The target is pyruvate synthase, from Bacteria.
Target sequence: MSYGNVYVAQVSMGADKNQLLKAVIEAENYPGPSLIIAYAPCISHGLKEGMGRSVANEAQAVACGYWHLYRFNPMLKEGGKNPFSLDSKEPTASFRDFIMGQVRYAAIAKQFPDVAEELFNMTEQNAKERYKSYQRLVENKID
The starting design, an 86-residue minibinder: GETYRLPAIFKKKGQSWIADFEIEEDEDGDVEVSPSIRPLKNKKELAKLPSNVPPEKAEQFARLLVERGFENMSDEEVAEVFKEIQ

Backbone model:
């Protein structure tokens, strides 16, 4: 497996708080090293308006395939199970709509219109290929 | 330039740490990474740290950290790993 004997997870509170909590608990219970990476694009916890927008943005990031949720738990190998769990569903929301709502991508479209379309197409294709690679990890593993 | 944040939690030798990488990319594409790594006190701290790093960079970062054994790296060495990804 790509992560060997390290617990690894990608999480996002606004997209799936229960998955985030599960990952943290599993990492705490794992006897070896662990690494959890979060997507939480803008708002400190204490701002109601910001939290609402941050939560919606995080949910859309996962729904469109910009961010993916997974856990790699090496303890499952000891039980003969696949250590990789894909926690986000196949994307169904518009990737293009999502990135155009991000300041960085909107600025690229304004400053570099001649290349922006190719760049965004490649970014979207890369995201699709990344999700497919996670699907292969789920499907190709022997218990 | 643009500023990115990449929060992460990692555990080594039974101690959990929270990292907040502040990443600045200038107009020439040069990257400056400023790590802040400290003991994790509660799980909610991760939700308080903003993150806007591109997802392909986040995955590459995680892969390289694991391959190189981040448990033995200094804060600066971890930050240098991020500079190597495209």
């Amino acid at each position: 497996m790509s992560y060997g004997n390290v617990y690894v997870a990608q999480v996002s509170m606004g997209a799936d708080k229960n998955q985030l909590l599960k990952a943290v608990i599993e990492a705490e219970n794992y006897p070896g090293p662990s690494l959890i990476i979060a997507y939480a694009p803008c708002i400190s916890h204490g701002l109601k308006e910001g939290m609402g927008r941050s939560v919606a943005n995080e949910a859309q990031a996962v729904a469109c395939g910009y961010w993916h949720l997974y856990r790699f738990n090496p303890m499952l190998k000891e039980g003969g199970k696949n250590p990789f769990s894909l926690d986000s569903k196949e994307p169904t929301a518009s990737f293009r709509d999502f990135i155009m709502g991000q300041v960085r991508y909107a600025a690229i479209a304004k400053q570099f219109p001649d290349v922006a379309e190719e760049l965004f197409n490649m970014t979207e294709q890369n995201a699709k290929e990344r999700y497919k690679s996670y699907q292969r990890l789920v499907e190709n593993k022997i218990d | 330039g643009e500023t990115y944040r990449l929060p992460a939690i990692f555990k080594k030798k039974g101690q959990s740490w929270i990292a907040d990488f502040e990443i600045e990319e200038d107009e020439d594409g040069d990257v400056e990474v400023s790590p802040s790594i400290r003991p994790l006190k509660n799980k909610k701290e991760l939700a308080k740290l903003p993150s806007n790093v591109p997802p392909e960079k986040a995955e590459q970062f995680a892969r390289l950290l694991v391959e190189r054994g981040f448990e033995n790296m200094s804060d600066e060495e971890v930050a240098e790993v991020f500079k190597e990804i495209q």
Every structure and every binding effect described here is a computed estimate, not a measurement, and only experiments could confirm it.

The starting design is our first template. In its first helix, L46 rests against the target's A38. In the loop that follows, S51 uses its side chain to hydrogen-bond the backbone of A38, pairs backbone to backbone with A40, and touches Y39. If we make the mutations L to M at position 46 and S to P at position 51, do we lose affinity? Yes, predicted affinity falls, and the template stays. The model gives no reliable placement for either new residue. One likely factor is that proline has no hydroxyl, so it can't replace serine's side-chain hydrogen bond.

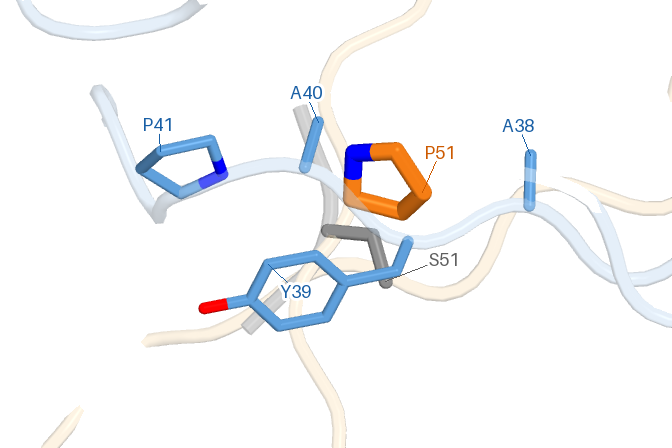
S to P at position 51, with the old side chain in gray, the new one in orange and target residues A38, Y39, A40 and P41 in blue. These views use one predicted model apiece and draw its polar contacts as dashes; only those that persist from model to model count as bonds in the text.

In that same loop, P50 sits against the target's C42. In the second helix, V66 nestles against the target's Y3 and V6. Is binding gained or reduced with P to G at position 50 and V to I at position 66? Reduced, by prediction, so the template is unchanged. The new contacts can't be read with confidence. Glycine has no side chain to cover C42, which may be part of the loss, but the two mutations aren't separated.

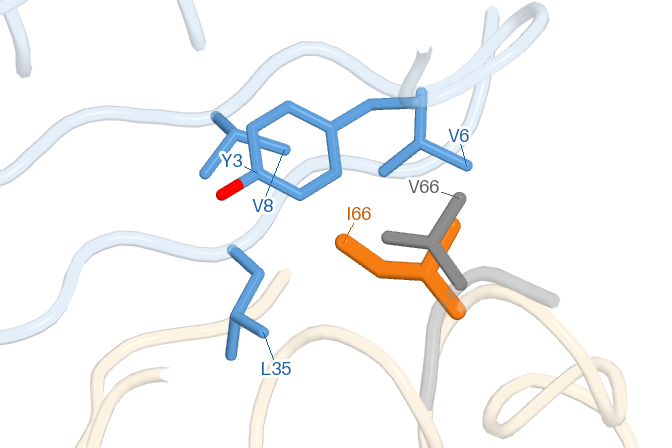
V to I at position 66, near target residues Y3, V6, V8 and L35.

E59, in the second helix, forms a salt bridge with the target's R130 and a hydrogen bond with its Y134. L65, further along, only grazes the target's L35. Is the pair E to A at position 59 and L to E at position 65 something I'd regret ordering, binding-wise? Probably; predicted binding gets much worse, and we keep the template. The mutant's pose is too uncertain to list contacts. Alanine carries no charge, so it can't form the salt bridge with R130, a plausible reason for much of the drop.

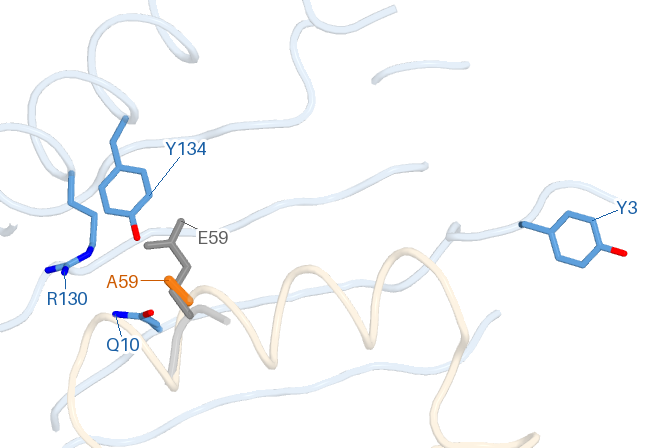
E to A at position 59, near target residues Y3, Q10, R130 and Y134.

K11, on the first strand, reaches the backbone of the target's A27, E28 and Y30 with its side chain, while its own backbone pairs with S34. L46 covers A38, and P55, at the start of the second helix, lies on Y66 and W67. If we make K to R at position 11, L to V at position 46 and P to V at position 55, do we lose affinity? Yes, affinity is predicted to fall, and the template stands. No new contacts can be trusted. Arginine keeps the positive charge but is bulkier, so it may not fit where lysine did; the other two mutations could matter as much.

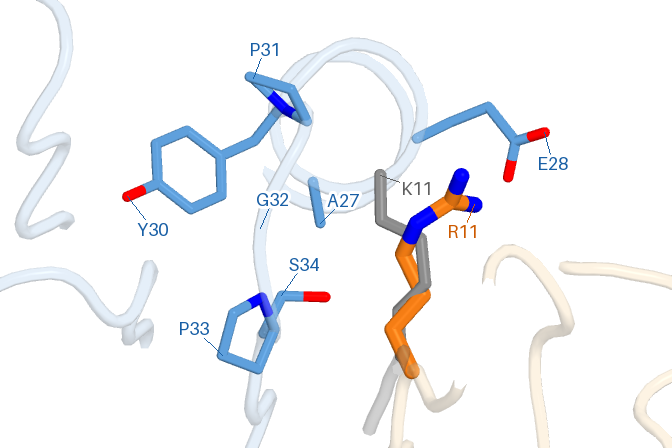
K to R at position 11, near target residues A27, E28, Y30, P31, G32, P33 and S34.

L46 still sits on A38, its neighbor L49 brushes A40, and E56, in the second helix, has a salt bridge with the target's R130. Is binding gained or reduced with L to F at position 46, L to P at position 49 and E to D at position 56? Reduced, the model predicts, and the template carries on. The new side chains have no dependable placement. Aspartate keeps the charge on a shorter side chain, so it may reach R130 less well, though any of the three could be to blame.

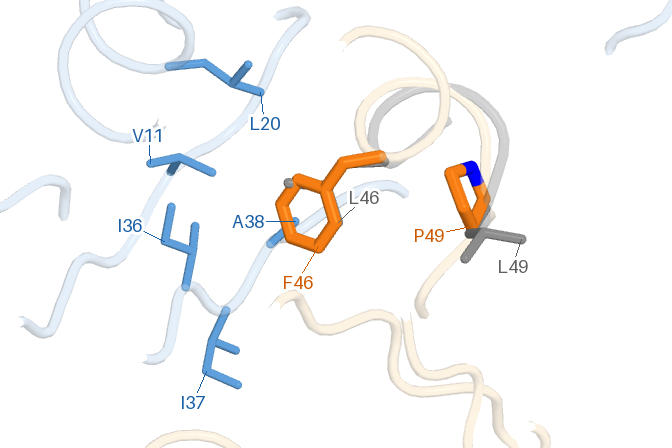
L to F at position 46 and L to P at position 49, near target residues V11, L20, I36, I37 and A38.

On the first strand, small A8 skims the target's L35, I36 and I37. K48 and N52 have no lasting contact with the target. Is the set A to W at position 8, K to Y at position 48 and N to L at position 52 something I'd regret ordering, binding-wise? Probably; the predicted binding is far worse, so the template remains. The mutant's contacts are unclear. Tryptophan is much larger than alanine and may crowd a strand that lies close to the target.

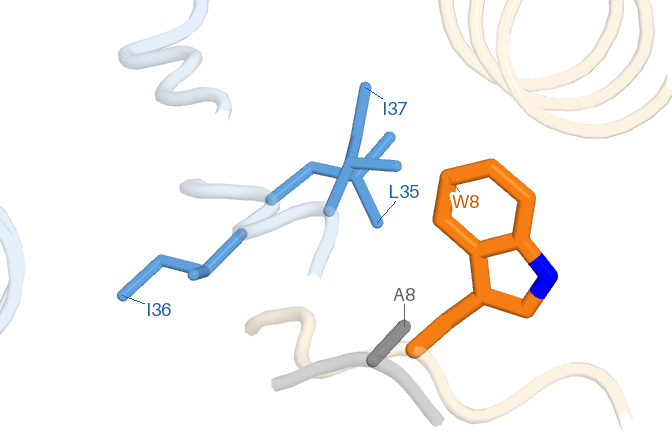
A to W at position 8, near target residues L35, I36 and I37.

F10, on the first strand, lays its ring on the target's L35. L40, in a loop, has no lasting contact. If we make F to Y at position 10 and L to Y at position 40, do we lose affinity? No, we are predicted to gain it, and this design becomes the template. Y10 still covers L35, Y40 brushes V24 and E28, and the binder's K43 now also touches L21. Tyrosine keeps an aromatic ring and adds a polar hydroxyl, which may suit a partly exposed edge, but the contacts don't show which mutation matters more.

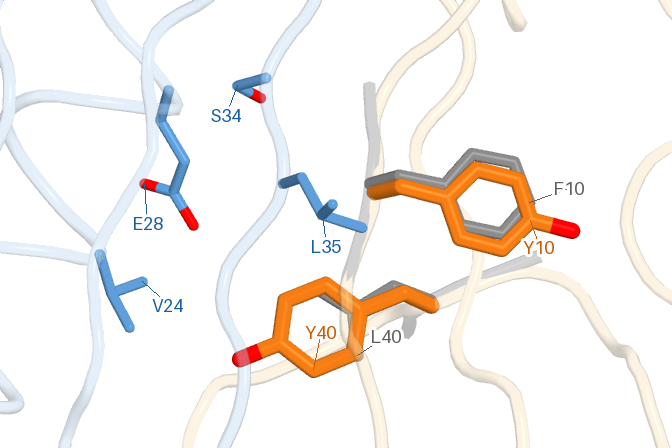
F to Y at position 10 and L to Y at position 40, near target residues V24, E28, S34 and L35.

In the new template, Y10 covers L35, A47 of the first helix touches the target's M13, and P50 still meets C42. Is binding gained or reduced with Y to F at position 10, A to K at position 47 and P to L at position 50? Reduced, and by a large predicted margin, so the template holds. The new contacts are not resolved. Lysine would bring a charge beside the oily M13, a likely handicap, but the trio can't be untangled.

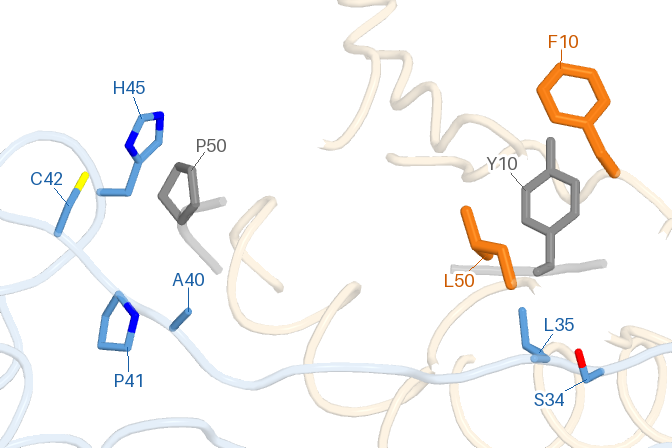
Y to F at position 10 and P to L at position 50, laid onto the earlier design's pose, near target residues S34, L35, A40, P41, C42 and H45.

V66 is lodged against the target's Y3 and V6, and F70, in the loop after the second helix, covers V6, P33 and S34. Is the pair V to L at position 66 and F to W at position 70 something I'd regret ordering, binding-wise? Probably; binding is predicted to be far worse, and the template stays. The model is unsure where the new side chains go. Both are larger than what they replace, so crowding is a reasonable guess.

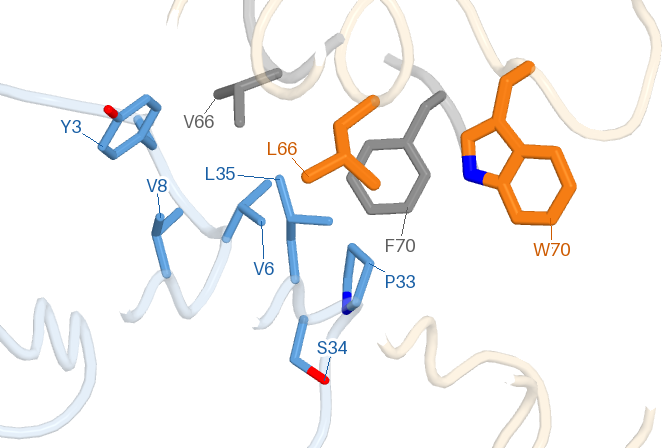
V to L at position 66 and F to W at position 70, near target residues Y3, V6, V8, P33, S34 and L35.

A8 lightly touches L35 and I36, A47 rests on M13, and K57, in the second helix, has no lasting contact. If we make A to L at position 8, A to E at position 47 and K to L at position 57, do we lose affinity? Yes, predicted affinity drops, and we keep the template. Yet L8 now presses on L35 and I37, and E47 still touches M13, while L57 finds nothing. A charged glutamate against greasy M13 may cost more than the new contacts return.

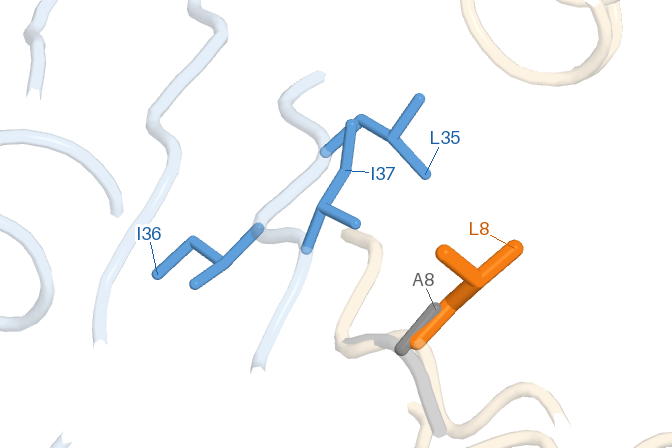
A to L at position 8, near target residues L35, I36 and I37.

Y10 covers L35 and V66 sits against Y3 and V6, while S36, on the third strand, has no steady contact. Is binding gained or reduced with Y to F at position 10, S to N at position 36 and V to Q at position 66? Reduced, heavily so by prediction, and the template is untouched. The new contacts can't be made out. Glutamine is polar where valine was oily, which probably suits V6 poorly.

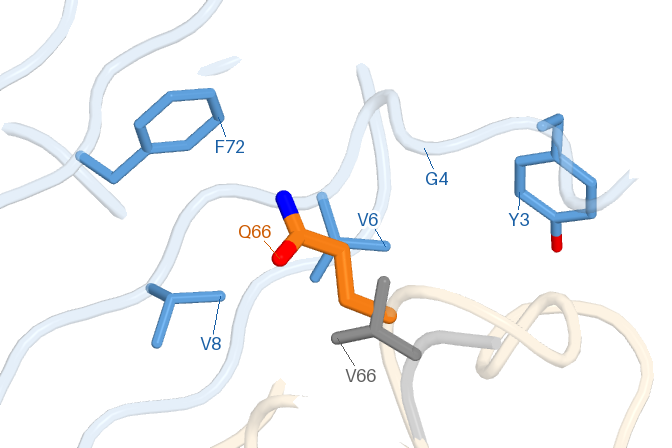
V to Q at position 66, near target residues Y3, G4, V6, V8 and F72.

A8 again only skims L35 and I36, and Q15 and S16, on the second strand, have no lasting contact. Is the set A to L at position 8, Q to K at position 15 and S to T at position 16 something I'd regret ordering, binding-wise? Probably; binding is predicted to get worse, and the template stays. L8 gains firm contact with L35 and I37, K15 and T16 touch nothing steadily, and the binder's E59 no longer rests on M1. These contacts don't explain the loss.

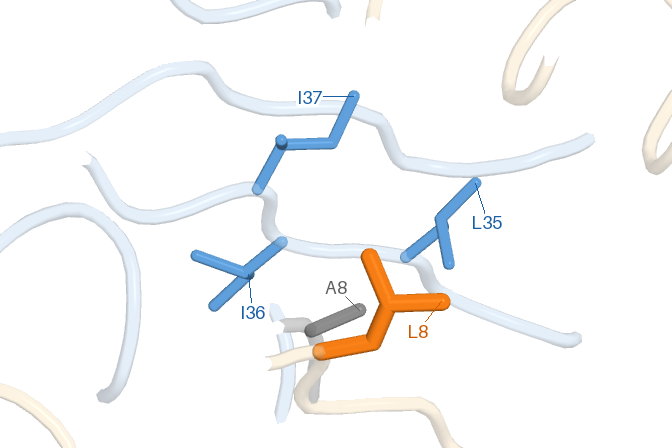
A to L at position 8 in this set, near target residues L35, I36 and I37.

P7, on the first strand, sits on the target's A38, S16 is away from the target, and P50 covers C42. If we make P to G at position 7, S to T at position 16 and P to H at position 50, do we lose affinity? No, we are predicted to gain a great deal, and this design is the new template. G7 pairs backbone to backbone with A38, and H50 still covers C42. Nearby, L6 now meets I37, L46 reaches V24 and S51 rests on A38, though E59 loses M1 and F70 loses V6. Small glycine may let the strand's neighbors settle closer, but no single mutation can claim the gain.

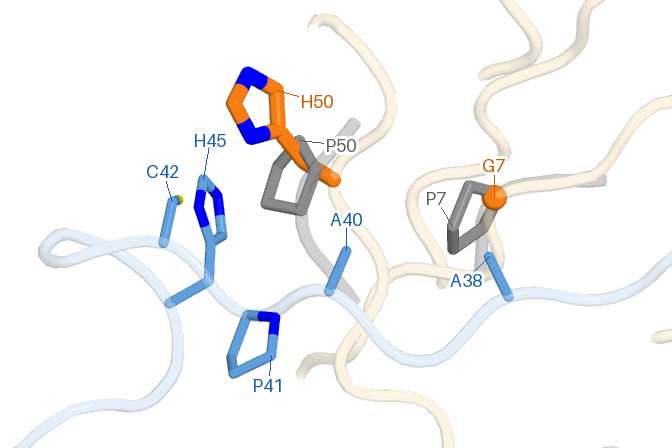
P to G at position 7 and P to H at position 50, near target residues A38, A40, P41, C42 and H45.

L49 brushes the target's A38 and A40, and R63, in the second helix, lies on M1. Is binding gained or reduced with L to M at position 49 and R to I at position 63? Neither; it's predicted to be about the same, so the template is kept. M49 makes fuller contact with A38, while I63 gives up M1 and merely grazes Y3. The small gain and the small loss may cancel.

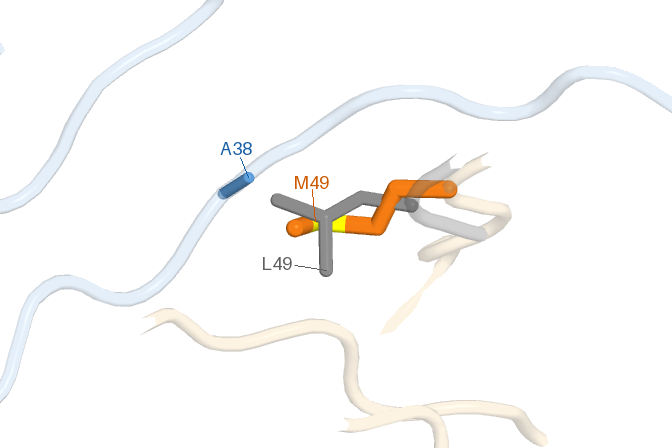
L to M at position 49, near target residue A38.

I9, on the first strand, pairs backbone to backbone with the target's I36. L46 now fills a pocket of M13, L20 and V24, and F70 covers P33. Is the set I to V at position 9, L to E at position 46 and F to V at position 70 something I'd regret ordering, binding-wise? Probably; predicted binding is far worse, and the template remains. The mutant has no trustworthy pose. Glutamate's charge is a poor match for the oily residues around position 46, a likely contributor.

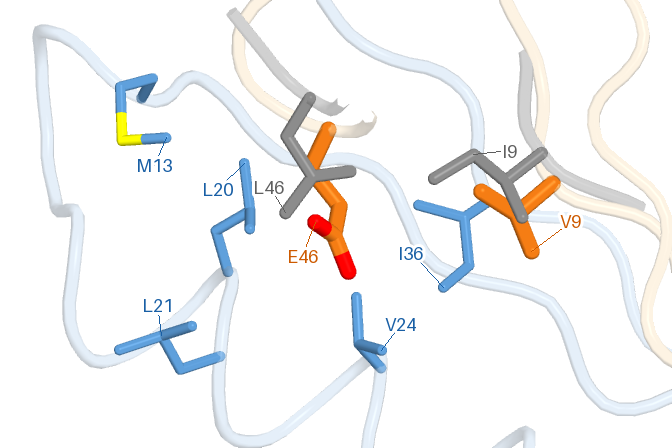
I to V at position 9 and L to E at position 46, near target residues M13, L20, L21, V24 and I36.

E2, near the start of the first strand, forms a salt bridge with the target's R104, and L46 covers M13, L20 and V24. If we make E to F at position 2 and L to T at position 46, do we lose affinity? Yes, a great deal of it, by prediction, and the template stays. F2 touches nothing steadily and T46 keeps only L20. The binder's L49 and E56 pick up A38 and R130, but S51 loses its packing against A38 and V53 loses W67. Losing both a charge pair and oily coverage probably outweighs the gains.

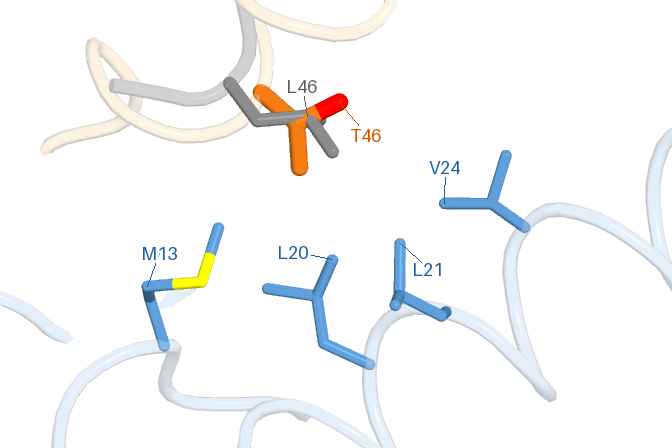
L to T at position 46, near target residues M13, L20, L21 and V24.

V53, in the loop before the second helix, sits on the target's W67, and F61, within that helix, covers L35. Is binding gained or reduced with V to M at position 53 and F to I at position 61? Reduced, the model predicts, so the template is kept. M53 only skims W67 and I61 has no steady contact. Y40 and F70 gain some touches, while L46 loses V24 and A58 loses I37. Isoleucine lacks phenylalanine's broad ring, which may be why L35 is left uncovered.

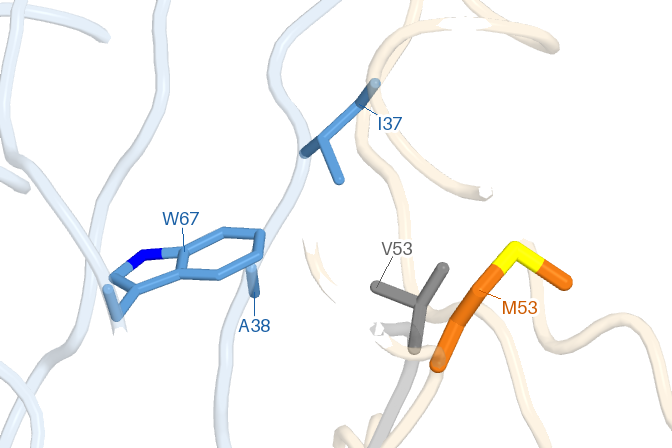
V to M at position 53, near target residues I37, A38 and W67.

V53 sits on W67, P55 touches Y66, W67 and R130, and E71, near the end of the binder, rests on P33. Is the set V to F at position 53, P to W at position 55 and E to Q at position 71 something I'd regret ordering, binding-wise? Probably; predicted binding is far worse, and the template is unchanged. The new contacts are uncertain. Two large aromatic side chains replace two compact ones, so overcrowding near W67 is a fair guess.

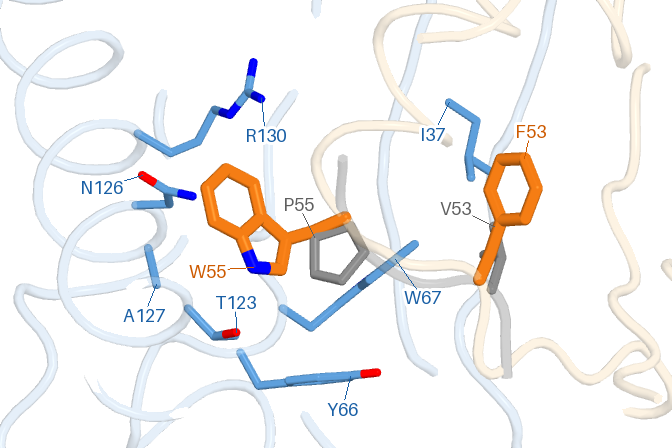
V to F at position 53 and P to W at position 55, near target residues I37, Y66, W67, T123, N126, A127 and R130.

The best design is therefore the template with G7, Y10, T16, Y40 and H50, predicted to bind far better than the starting design: GETYRLGAIYKKKGQTWIADFEIEEDEDGDVEVSPSIRPYKNKKELAKLHSNVPPEKAEQFARLLVERGFENMSDEEVAEVFKEIQ

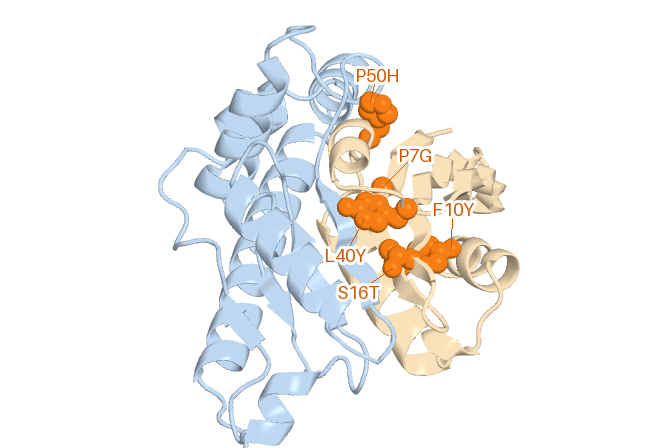
The whole final complex, with the target in pale blue, the binder in pale orange and the side chains that differ from the start as orange spheres.

What does this target want from a binder? The predictions favor a first strand that pairs with the target's edge strand through the backbones of G7, I9 and K11, with K11's side chain also reaching the backbone of A27, E28 and Y30. On that strand they favor a small residue at position 8, since both W and L came with losses, and tyrosine at position 10, since both designs that returned to F did much worse, though always alongside other mutations.

Oily side chains of the right size seem to matter most elsewhere. L46 suits M13, L20 and V24, and all five replacements (M, V, F, E and T) came in losing designs. V66 suits Y3 and V6, and I, L and Q fared no better. V53 and P55 suit W67, F61 suits L35, and F70 suits P33. Charge belongs where the target offers a partner: E2 for R104 and E59 for R130. S51 is favored for its hydrogen bonds around A38 and A40, and H50 for covering C42, where G and L came with losses.

What to avoid, as far as the predictions go, is charge at positions 46 and 47, bulk at position 8, and resizing side chains that already fit. More contact isn't enough by itself: L8 touched more of the target and its designs still lost. Most mutations were made in groups, so these are leanings about each position, not proof.